# Mutations of a minibinder against a bacterial TIR domain protein

The target is a Toll/interleukin-1 receptor domain-containing protein from Acidobacteriota.

Target sequence: MVGKKKVTERYMSYRIFISSAQGDGDLARDLAKRLEKAGLEVLMPAESPGENVVAKINSNLRKADEVIVIFTNNSIDSKSLLFEMGAATSLEKQVTPIIQGVEPEKLPMLIKQMEYVRYSDLERYISKLKQRANVSSEAA

Starting binder: SAEEEFLSIARAFVRKARRNAEGIEDEEELEELNEELKEALLYMAKGFGVPLDDDSARELVREFAQ

Computed backbone of the complex, before any changes:
Amino acid sequence: MVGKKKVTERYMSYRIFISSAQGDGDLARDLAKRLEKAGLEVLMPAESPGENVVAKINSNLRKADEVIVIFTNNSIDSKSLLFEMGAATSLEKQVTPIIQGVEPEKLPMLIKQMEYVRYSDLERYISKLKQRANVSSEAA
Amino acid sequence: SAEEEFLSIARAFVRKARRNAEGIEDEEELEELNEELKEALLYMAKGFGVPLDDDSARELVREFAQ
Repeated sequence: MVGKKKVTERYMSYRIFISSAQGDGDLARDLAKRLEKAGLEVLMPAESPGENVVAKINSNLRKADEVIVIFTNNSIDSKSLLFEMGAATSLEKQVTPIIQGVEPEKLPMLIKQMEYVRYSDLERYISKLKQRANVSSEAA
Repeated sequence: SAEEEFLSIARAFVRKARRNAEGIEDEEELEELNEELKEALLYMAKGFGVPLDDDSARELVREFAQ
């Protein structure tokens, strides 16, 4: 009875971090439940008083394979979400804005130029996520 | 250092945003993008405790956009 190899499930896991503004937490939790139901691992932000933005960048963003940033009319002007997008970009993560309820012409120019996903198209996006997660697992 | 981390994130963010925007021909749209980037850099700098004013932020956007 020799050498059970390390549990490979953590190396085959595709981790998704969901970033959202204060006030959009219910939407973020609903998205997380849908992703988990589809078999994807979701990292949720730790909301701790006194923790600074740098600590959040170092913990969850580094663990993630893909970062979802949720924009609504409540948060479309949020600079902290743009900051988290920048941090994810600097770590070379896949970044996907998900848009709920914002008219295209009201999106910031920066978001208009990205391949964003409308929440109404979420099922198609989840299918693509599962394909990326499967390829990542096989490449490991 | 906090300044090095800020600059690394800011550079990556500006360069990615400008690559995404390679198709923009309208000067007003490019200026709108650059203004959004400047405001993001000001916010990022504040988060790291790095002093940054408007003119310096505009300069960083211009520099990193090359």

All structures and effects below come from structure prediction, and real binding may differ.

## The two contact helices

The starting binder is the initial template. The first mutant combines Ile9Phe, Ile24Glu and Tyr43Asn. Ile9 lies against target Phe83, Gly86 and Ala87, Ile24 against target Met109 and Gln113, and Tyr43 against target Lys79, Ser80 and Phe83. The modelled interaction gets much weaker. Phe9 reaches toward target Ser90 and Leu91, Glu24 makes no lasting contact, and Asn43 keeps only Lys79. Uncovering the nonpolar Phe83 and Met109 probably contributes.

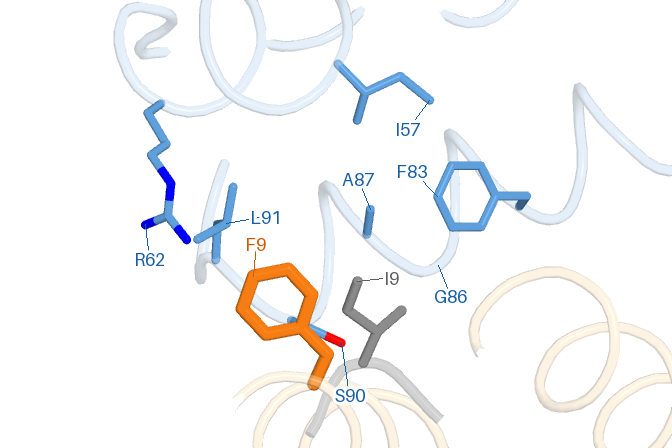
Ile9Phe near target Phe83, Ala87 and Ser90, with the old side chain gray, the new one orange and target residues blue. These views use one predicted model apiece and draw its polar contacts as dashes; the discussion ignores those that don't recur across predictions.

Ala12Pro, Glu36Asp and Tyr43Phe come next. Ala12 touches target Thr89 and Ser90, while Glu36 rests on target Pro108 and Met109 and hydrogen-bonds to the backbone of Met109 and Leu110. A far weaker modelled interaction results. Asp36 keeps the hydrogen bonds without the packing, Phe43 loses Lys79, and Pro12 loses Thr89. Proline may also distort helix 1.

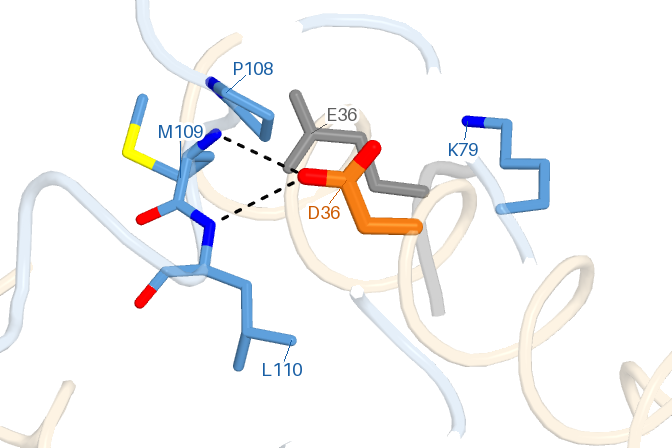
Glu36Asp beside target Pro108, Met109 and Leu110.

Ala12Gln is paired with Met44Val, whose methionine contacts target Phe83. The modelled interaction weakens greatly. Val44 still meets Phe83, but Gln12 loses target Thr89, and binder Ile9 and Phe13 lose Gly86 and Met85, respectively. A larger residue 12 may displace helix 1.

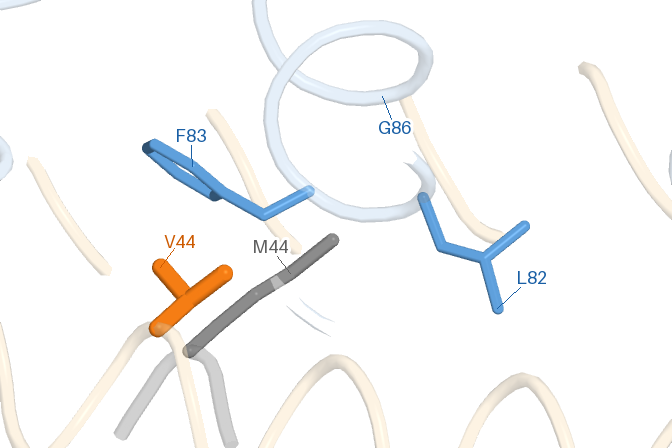
Met44Val with target Leu82, Phe83 and Gly86.

In the Ala21Val, Ala40Leu and Phe48Pro mutant, the original alanines only graze target Gln113 and Leu82, respectively, and Phe48 covers target Val54 and Phe83. The modelled interaction is weaker. Leu40 gains packing on target Lys79, Leu82 and Phe83, but Val21 and Pro48 make no stable contact and the binder shifts. Losing the aromatic ring may outweigh the gain.

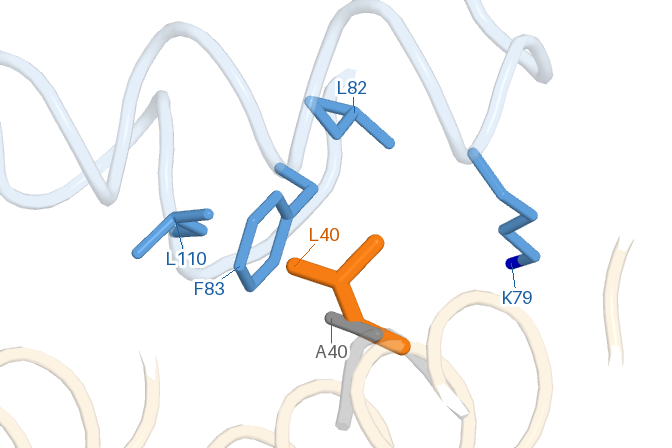
Ala40Leu among target Lys79, Leu82 and Phe83.

## Around target Leu82 and Leu110

Phe13Val, Glu39Trp and Phe48Met are combined. Phe13 sits among target Leu82, Met85, Gly86 and Leu110, Glu39 brushes target Lys79, and Phe48 lies on Val54 and Phe83. The modelled interaction becomes far weaker, and the binder has no reliable placement. New contacts cannot be assigned, but removing two aromatic rings plausibly costs nonpolar packing.

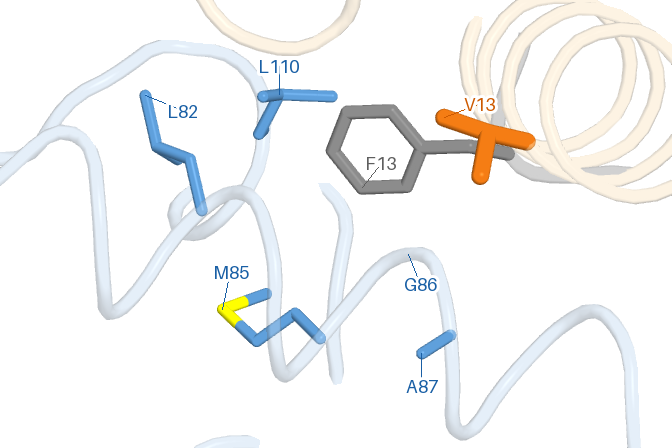
Phe13Val with target Leu82, Met85, Gly86 and Leu110.

Ile24Val, Glu36Ile and Tyr43Arg alter two contacts with target Met109 and one with the Lys79–Phe83 patch. Again the modelled interaction is much weaker, with no dependable binding position. Isoleucine cannot supply the side-chain hydrogen bonds of Glu36, and arginine may be repelled by Lys79.

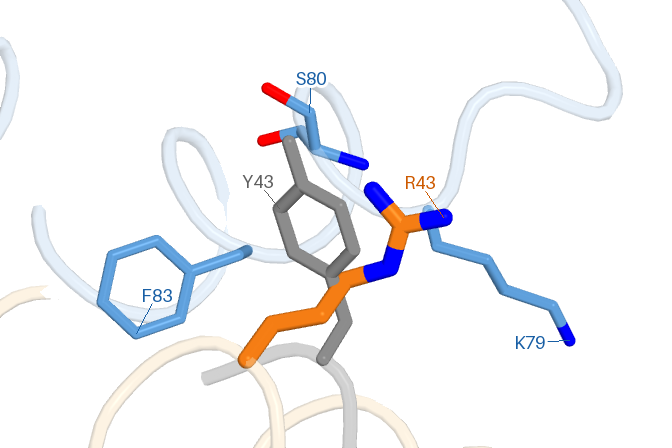
Tyr43Arg with target Lys79, Ser80 and Phe83.

Phe13Tyr adds a hydroxyl to the ring lying against target Leu82 and Leu110, and Glu39His replaces the acid near target Lys79. The modelled interaction weakens sharply. Tyr13 retains Met85 and Gly86 but loses both leucines, and His39 has no persistent partner. The hydroxyl may be poorly tolerated in this nonpolar site.

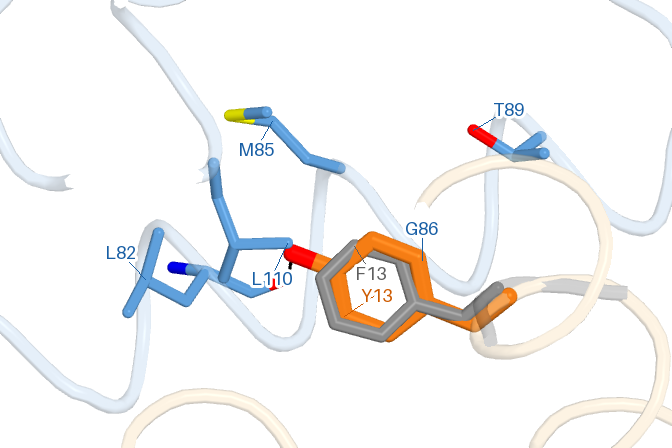
Phe13Tyr with target Leu82, Met85, Gly86 and Leu110.

## Helix 1 and its neighbours

Ala12Leu enlarges the residue facing target Thr89 and Ser90, while Ile24Lys changes the loop residue on target Met109 and Gln113. The pair gives a much weaker modelled interaction. Lys24 disengages, Leu12 keeps only Ser90, and binder Ile9 and Phe13 lose contacts, as they do alongside proline or glutamine at position 12. The pattern suggests little room there.

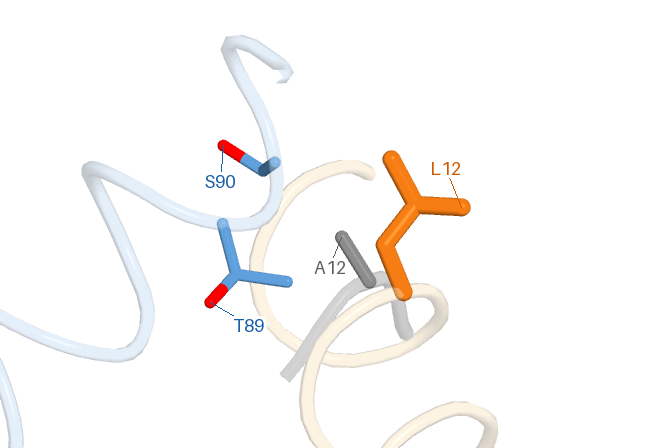
Ala12Leu facing target Thr89 and Ser90.

Asn20Arg, Glu36Asn and Tyr43Arg replace residues that contact target Gln113, the Pro108–Leu110 stretch and the Lys79–Phe83 patch, respectively. The modelled interaction gets far weaker, and the binder's position is uncertain. Asparagine lacks the reach and charge of glutamate, which may matter, but the effects cannot be separated.

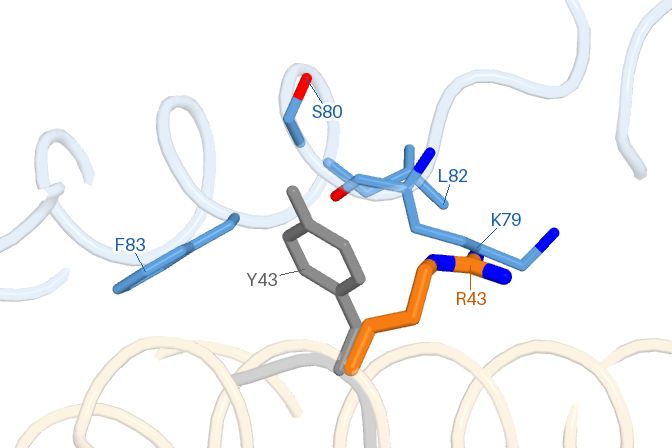
Tyr43Arg, overlaid on the template's pose, with target Lys79, Ser80 and Phe83.

Ile9Leu and Phe48Asn change two residues that both touch target Phe83. The result is a greatly weakened modelled interaction. Leu9 contacts target Ile57 instead, and Asn48 hydrogen-bonds to target Asn52. That bond probably does not compensate for both residues leaving Phe83.

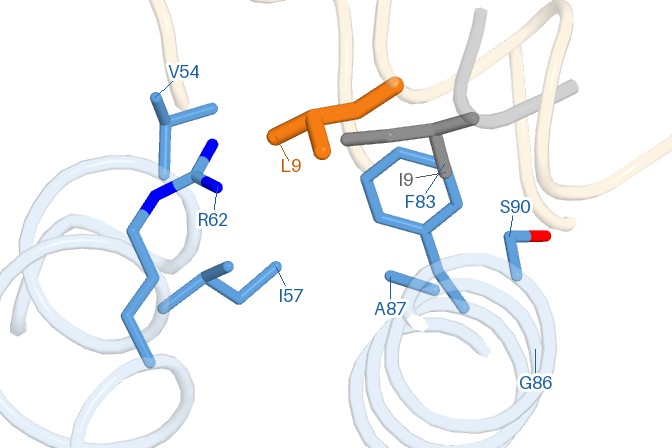
Ile9Leu near target Ile57, Phe83 and Ala87.

## Around target Phe83 and Ser90

Ile9Gln, Ala40Gln and Gly47Ile are made together. Ile9 contacts target Phe83, Gly86 and Ala87, whereas Ala40 and Gly47 scarcely reach target Leu82 and Val54, respectively. The modelled interaction gets stronger, and this mutant becomes the template. Gln40 hydrogen-bonds to the Lys79 backbone and packs against Leu82, Ile47 meets Phe83, and Gln9 keeps only Ala87. Filling space left by two small residues is a plausible cause, although no mutation is tested alone.

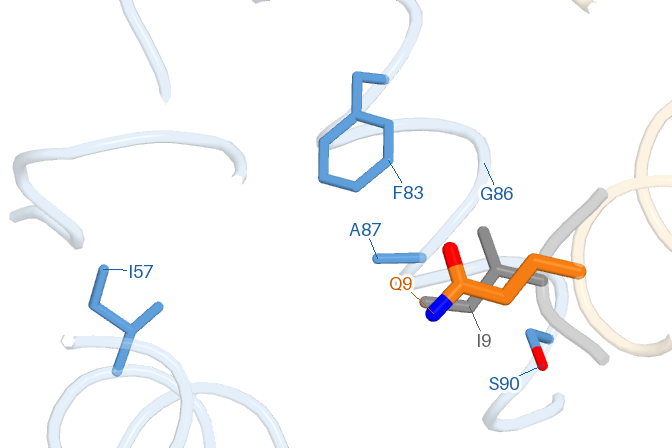
Ile9Gln near target Phe83, Gly86 and Ala87.

On this template, Lys16Gln, Glu25Lys and Met44Phe are introduced. Lys16 touches target Thr89, Glu25 is a loop residue with no regular partner, and Met44 touches target Phe83. The modelled interaction strengthens, and all three are carried forward. Each position keeps its former contacts, but binder Gln9 now packs on Phe83 and Gly86 and hydrogen-bonds to the Phe83 backbone. Aromatic packing by Phe44 may help seat the binder.

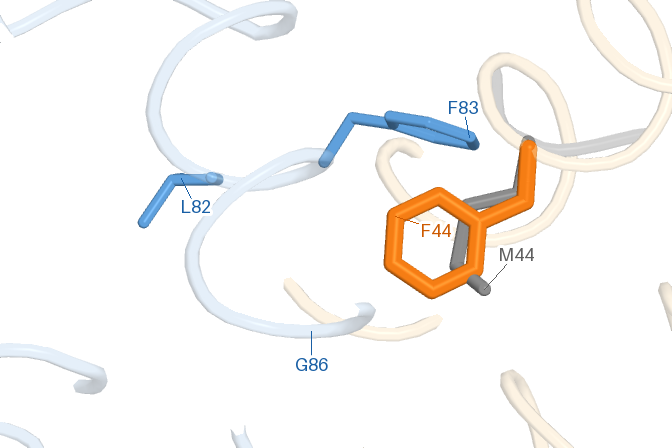
Met44Phe with target Leu82, Phe83 and Gly86.

Ser8Asn changes a residue that just grazes target Ser90, and Asp54Glu one in the binder's helix 3, with no sustained target contact. A stronger modelled interaction follows, so both join the template. The contacts stay the same and do not explain the gain.

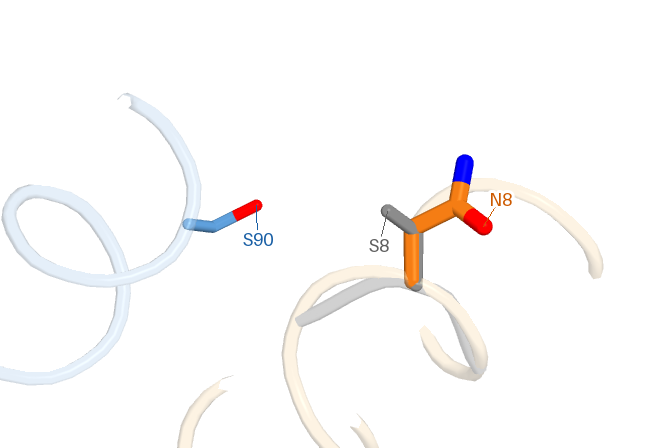
Ser8Asn beside target Ser90.

## From target Gln113 to Lys79

Ala21Asn and Glu29Val replace residues resting on target Gln113 and Met109, respectively. The modelled interaction is much weaker. Both new residues keep those partners, but binder Ile24 loses Met109, Leu33 loses Leu110, and Gln40 stops packing on Lys79. Asparagine and valine favor helices less than the residues they replace, which might disturb this end of the binder.

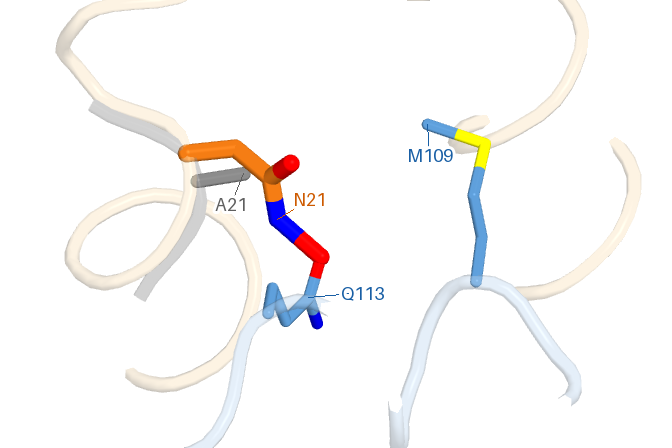
Ala21Asn near target Met109 and Gln113.

Gln16His, Gln40Ala and Phe44Ala alter the contacts with target Thr89, with Lys79 and Leu82, and with Phe83, respectively. The modelled interaction weakens markedly. His16 and Ala44 keep their partners, but the backbone hydrogen bonds made by Gln40 and Gln9 disappear. The two alanines probably leave the interface underfilled.

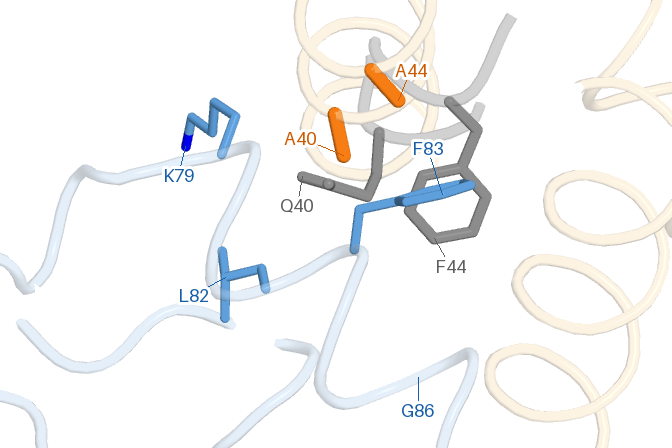
Gln40Ala and Phe44Ala with target Lys79, Leu82 and Phe83.

Gln9Leu, Glu32Tyr and Glu36His are combined. Gln9 hydrogen-bonds to the backbone of target Phe83, Glu32 lies on target Met109, and Glu36 hydrogen-bonds to the backbone of Met109 and Leu110. The modelled interaction gets far weaker, with no trustworthy placement. Replacing two backbone-binding side chains at once is a likely reason.

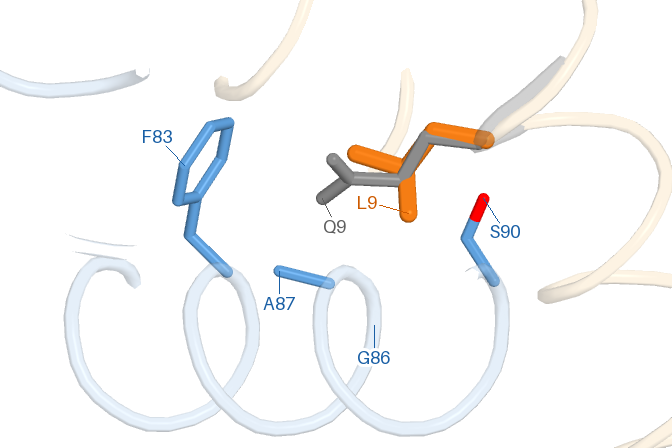
Gln9Leu, overlaid on the template's pose, with target Phe83, Gly86, Ala87 and Ser90.

## The resulting interface

The best design is the template carrying Ser8Asn, Ile9Gln, Lys16Gln, Glu25Lys, Ala40Gln, Met44Phe, Gly47Ile and Asp54Glu. Its modelled interaction is far stronger than that of the starting binder, and its interface is predicted with confidence.

Best design: SAEEEFLNQARAFVRQARRNAEGIKDEEELEELNEELKEQLLYFAKIFGVPLDEDSARELVREFAQ

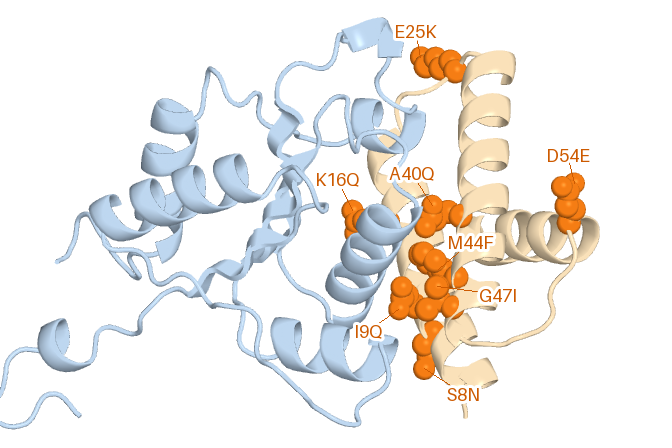
The whole complex, with the target pale blue, the binder pale orange and side chains that differ from the start as orange spheres.

## What the predictions favor

Every mutant carries several mutations, so preferences at single positions are inferences. The predictions favor surrounding target Phe83 with aromatic and nonpolar side chains: binder Tyr43, Phe44, Ile47 and Phe48. They also favor binder Phe13, Ile24, Leu33 and Leu37 covering target Met109 and Leu110.

Long polar side chains appear to suit the exposed target backbone, with binder Gln9 bonding to Phe83, Gln40 to Lys79, and Glu36 to Met109 and Leu110. Binder Glu39 adds a salt bridge to target Lys79, and a small Ala12 fits against target Thr89 and Ser90.

The predictions disfavor enlarging binder residue 12, adding a hydroxyl to or shrinking Phe13, placing a charge at position 24, and replacing Glu36, Tyr43 or Phe48, even with the close analogues Asp36 and Phe43.